Interviewer: Which surface does this minibinder cover on the thioredoxin-like protein YdfQ from Prolixibacter?

The target is MHFEELVETEALVLLYFTGPNCSVCHVLRPKVEALVQSEFPKVAFRAVSVDQEPELAASFSVFTVPTVIFFAEGKETFRKVRAFSLDELQGDMSRIYRFFED

The 88-residue starting binder is PEPPLTEEERRRLREEIREALENIRYNMEYLRRAIRRGLPSREEARMYIVREILGYLNQFRREFGREGAERFRRRLREFLREERRRRQ

Designer: A patch of loops and neighboring helices, mixing hydrophobic side chains, exposed backbone and charges. All structures and binding outcomes here are computed, not measured.

Interviewer: Each round is compared with the best design so far, the reference. Would E19I+Y48L make a stronger or weaker binder?

Designer: Weaker, by prediction. Binder helix 1 loses a charge and helix 2 an aromatic ring, but neither design has a reliable pose to explain why.

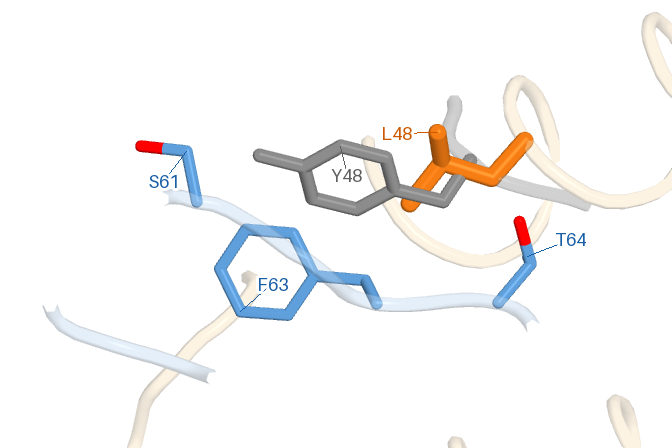
Y48L is shown with the old side chain gray, the new one orange, and target S61, F63 and T64 blue. Each close-up shows one of several predicted models, with close polar atoms joined by dashes; the text follows the consensus of the predictions, so the two can differ.

Interviewer: Does N23V+L39K+Q59Y make the association less stable?

Designer: No, predicted stability is about the same. Changing both helices and charging the binder's loop leaves its placement uncertain.

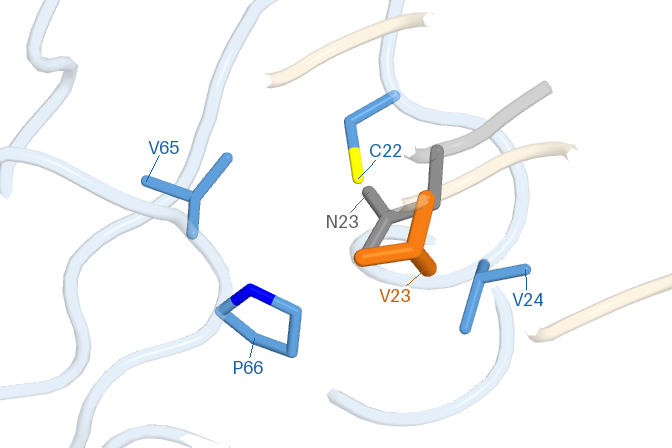
N23V is shown with target C22, V24, V65 and P66.

Interviewer: Is L31M+Y56E+Q59T a weaker or stronger partner?

Designer: Apparently neither, as modelled. A flexible methionine in helix 1 and two smaller residues in helix 2 still yield no dependable contacts.

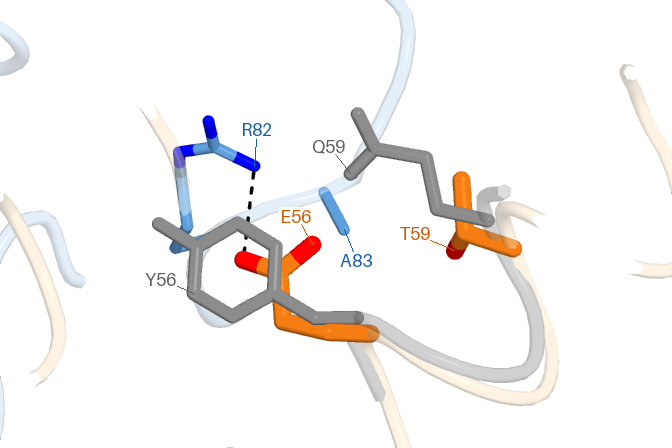
Y56E+Q59T is shown with target R82 and A83.

Interviewer: Would you call L39W+R51Q stronger or weaker?

Designer: Weaker, in the prediction. The binder's loop gains bulk and helix 2 loses a charge, but without a settled pose the cause is unclear.

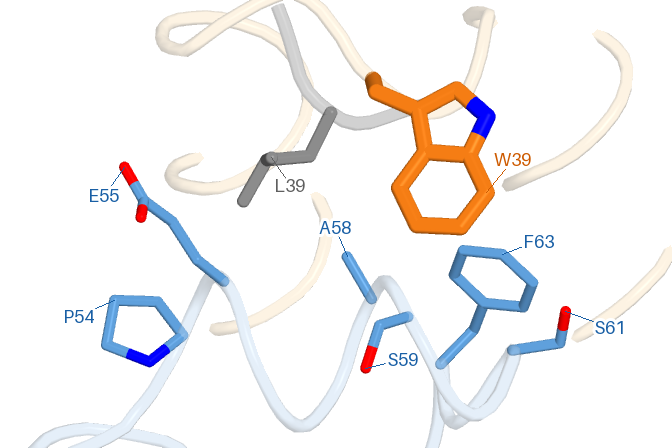
L39W is shown with target P54, E55, A58 and F63.

Interviewer: Does Y30F+R51A+Q59M destabilize the association?

Designer: Yes, it is predicted to be less stable. All three mutations remove polar groups, with no reliable contacts to interpret. The start remains the reference.

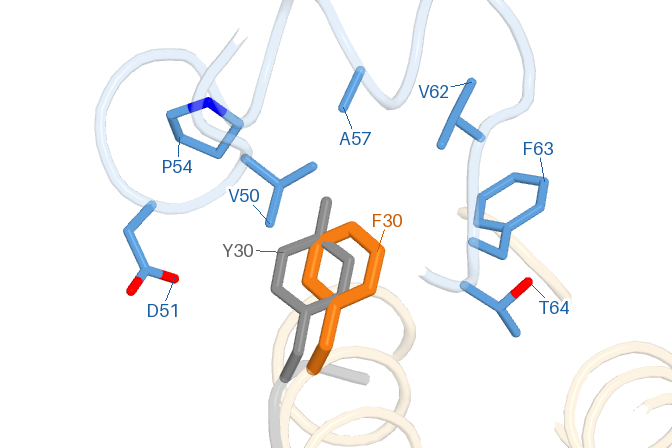
Y30F is shown with target V50, V62, F63 and T64.

Interviewer: Is R37L+E52H a weaker or stronger partner?

Designer: Far stronger, the prediction suggests. A defined pose emerges: L37 in helix 1 rests on target P54, and H52 in helix 2 lies against target T64 and R82. Leucine suits proline's nonpolar ring, while histidine can pack among polar neighbors. Either mutation could be responsible, and both carry forward as the reference.

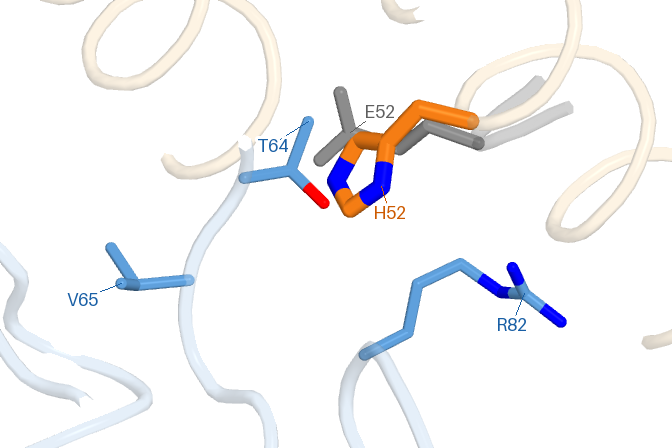
E52H is shown with target T64, V65 and R82.

Interviewer: Would adding E19F+N23L+Q59H strengthen or weaken binding?

Designer: Weaken it greatly, by prediction. Binder F19 packs against target V24, which the glutamate only grazes, and H59 makes no lasting contact. Position 23 trades a hydrogen bond to the target's V65 backbone for packing on V24 and P66. Added hydrophobic contact may not repay that lost bond.

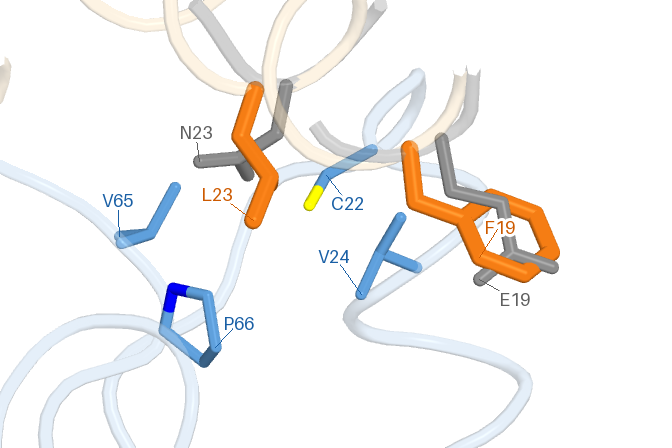
E19F+N23L is shown with target V24, V65 and P66.

Interviewer: Does Y26R+R33Q+R51A make the association less stable?

Designer: Yes, far less in the model, and the pose becomes uncertain. In the reference, binder Y26 fits against target G19, N21, C22 and V65 and hydrogen-bonds to target D51, which also forms a salt bridge with binder R33. Disrupting these probably matters more than losing binder R51, which merely brushes target R82.

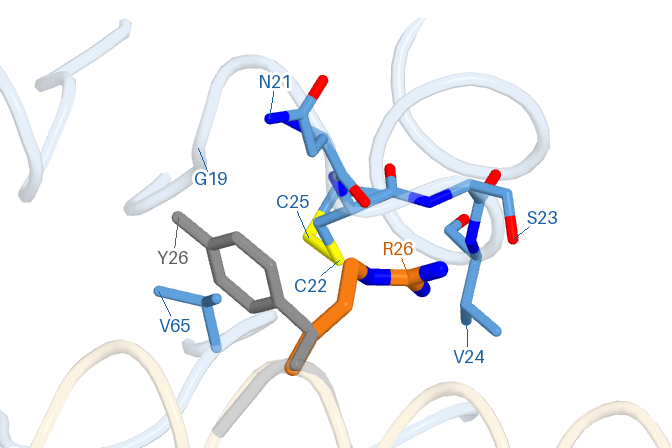
Y26R is laid onto the earlier pose, with target G19, N21, C22 and V65.

Interviewer: Is E19P+L39F+Q59I a weaker or stronger partner?

Designer: Much weaker, it appears from the model. Binder loop residue 39 shifts from target P54, E55 and A58 to A58 and F63. Binder H52 and Y56 lose target R82, although I59 gains packing on target A83 and F84, and binder R62 pairs with target E88. Proline may also distort helix 1.

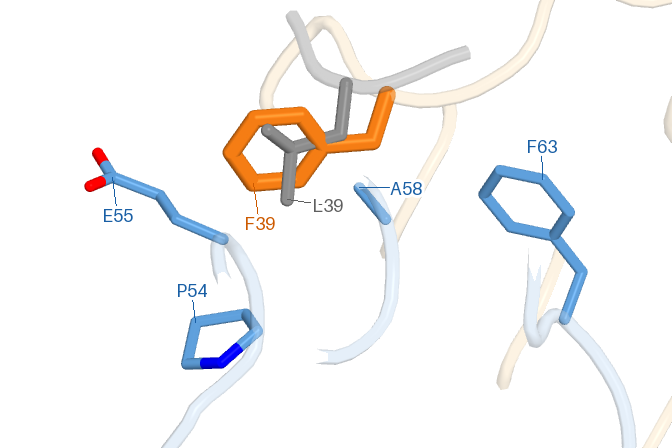
L39F is shown with target P54, E55, A58 and F63.

Interviewer: Would P40V+Y48H+H52F give a stronger or weaker binder?

Designer: A far weaker one, as computed. The contacts don't explain it: binder positions 40 and 48 still touch target F63, and 52 still meets target T64 and R82. Proline's rigidity or histidine's polarity at 52 might matter.

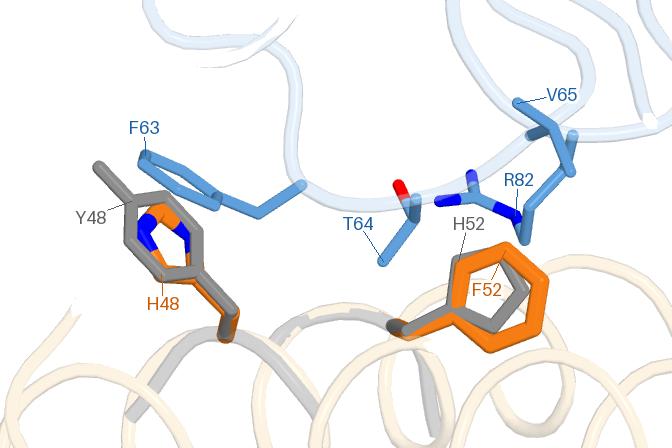
Y48H+H52F is shown with target F63, T64 and R82.

Interviewer: Does A34M+Y48H loosen the association?

Designer: No, predicted stability is about the same, so neither mutation is kept. Binder M34 reaches target P54, A58 and F63, where alanine has no steady contact, and H48 stays on F63. Binder Y30 gains packing on target T64 and a hydrogen bond to the V62 backbone, but binder Y26 loses its bond to target D51. The gains and loss may cancel.

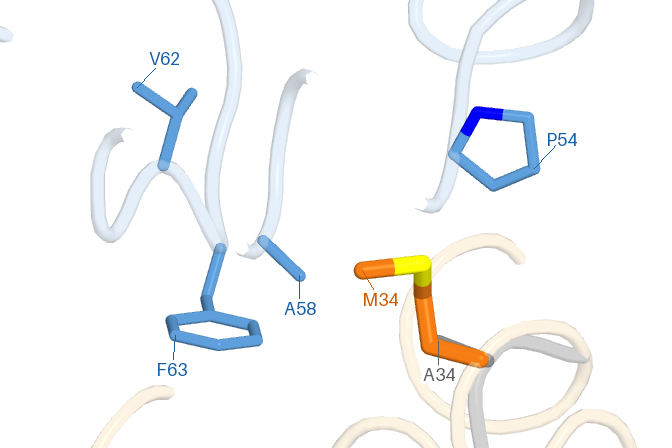
A34M is shown with target P54, A58, V62 and F63.

Interviewer: Is E19D+N27D a weaker or stronger partner?

Designer: Far weaker, it seems from the prediction, with no reliable placement. Binder N27 in the reference touches target T64 and hydrogen-bonds to the V65 backbone. Aspartate has a similar shape but lacks the amide's donor, and its charge is probably costly to bury.

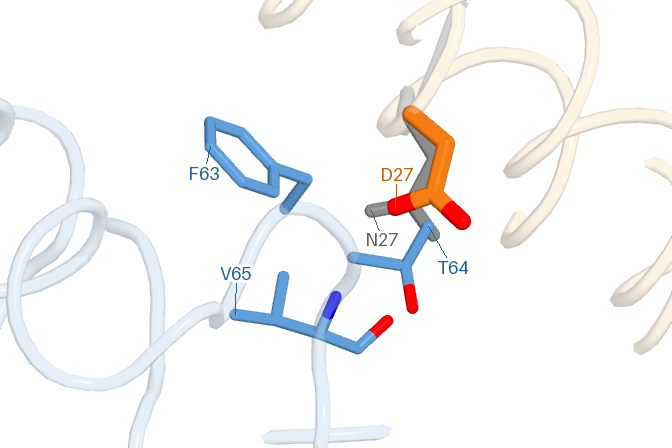
N27D is laid onto the earlier pose, with target F63, T64 and V65.

Interviewer: Would you call N27S+Y30R+L31V stronger or weaker?

Designer: Much weaker, as modelled, and the pose is unresolved. Serine may be too short to reach the target's V65 backbone. In the reference, binder Y30 covers target V50 and F63, and binder L31 also meets F63. A charged arginine and a shorter valine plausibly suit that nonpolar surface poorly.

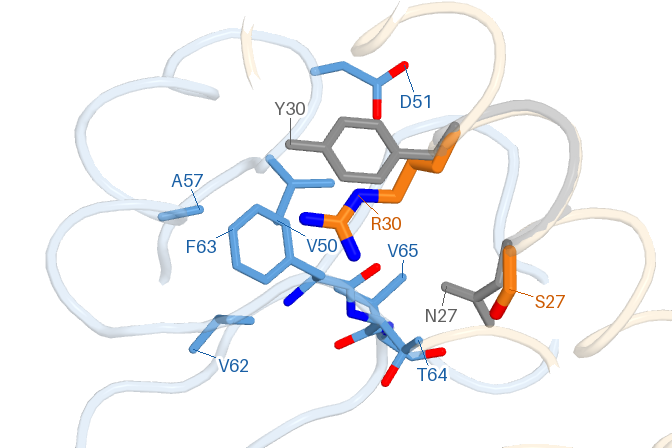
N27S+Y30R is laid onto the earlier pose, with target V50, F63, T64 and V65.

Interviewer: Does Y30F+L37F+H52L make the complex less stable?

Designer: Yes, predicted stability falls sharply, leaving no trustworthy pose. The binder loses a hydroxyl near target V50 and F63, gains bulk at target P54, and loses a polar ring beside target T64 and R82. Any of these could contribute.

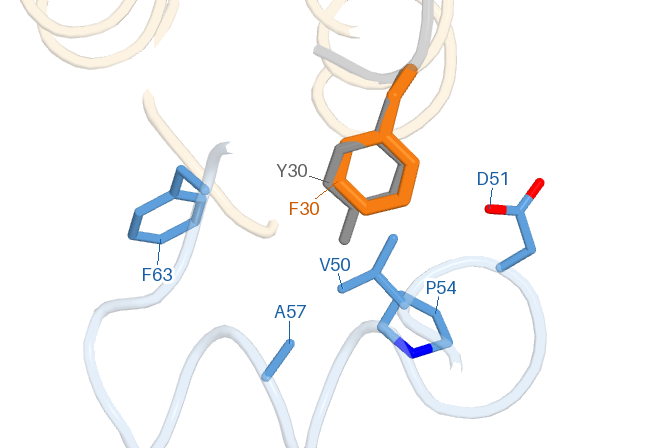
Y30F is laid onto the earlier pose, with target V50, D51 and F63.

Interviewer: Is N23L+Y48E a weaker or stronger partner?

Designer: Far weaker, the model suggests. Binder L23 again replaces the hydrogen bond to target V65 with packing on V24 and P66. Binder E48 sets a charge against target F63, and binder H52 loses target T64. Both N23L variants fare badly, though neither isolates that mutation.

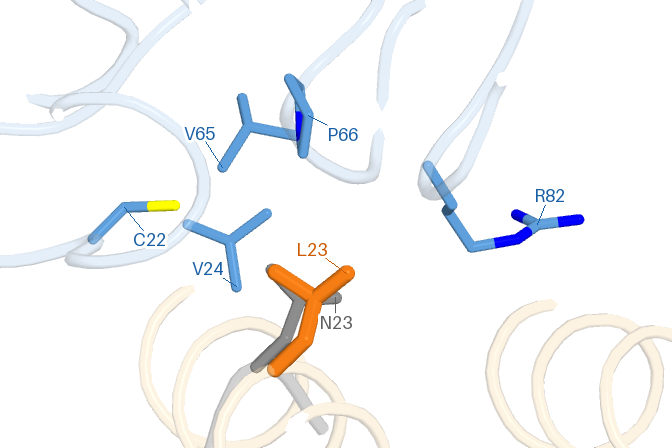
N23L is shown with target V24, V65 and P66.

Interviewer: Would A34M+I35V+Q59D make a stronger or weaker binder?

Designer: Stronger, by prediction, and it becomes the reference. Binder M34 again covers target P54, A58 and F63, and binder Y30 gains target T64 and the V62 backbone bond. This time binder Y26 keeps its bond to target D51. Binder D59 forms a salt bridge with target R82, which glutamine only skims, while position 35 has no steady contact before or after. Packing and charge pairing plausibly add up, but no mutation is tested alone.

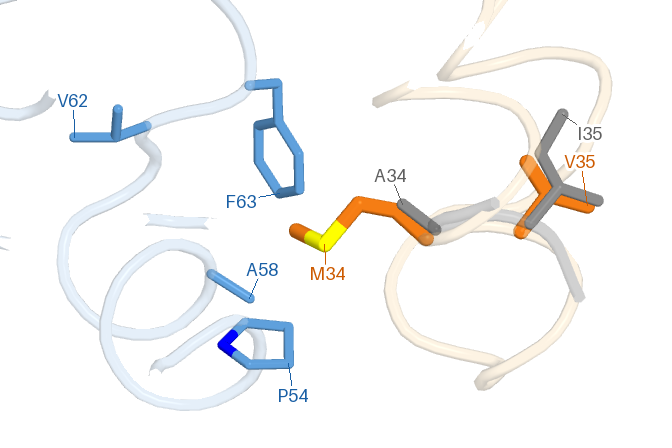
A34M+I35V is shown with target P54, A58, V62 and F63.

Interviewer: Which design is best overall?

Designer: The one carrying A34M+I35V+R37L+E52H+Q59D, predicted to bind far better than the start, with a confidently modelled interface.

Its sequence is PEPPLTEEERRRLREEIREALENIRYNMEYLRRMVRLGLPSREEARMYIVRHILGYLNDFRREFGREGAERFRRRLREFLREERRRRQ

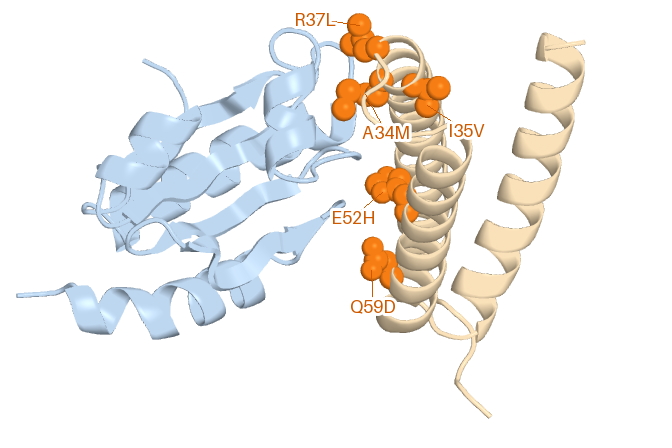
The final complex shows the target in pale blue and the binder in pale orange, with side chains that differ from the start as orange spheres.

Interviewer: What does this target want from a binder?

Designer: The predictions favor nonpolar cover over target P54, A58 and F63, supplied by binder L31, M34, L37, L39, P40 and Y48. They favor asparagines at binder 23 and 27 to hydrogen-bond with the target's V65 backbone, and tyrosines at 26 and 30 that both pack and hydrogen-bond. Binder H52 does the same at target T64. Around these, binder R33, D59 and R62 complement the charges of target D51, R82 and E88.

Because the mutations come in groups, the cautions are inferences: avoid trading those hydrogen bonds for hydrophobic bulk, placing charges against target F63, or putting proline within helix 1.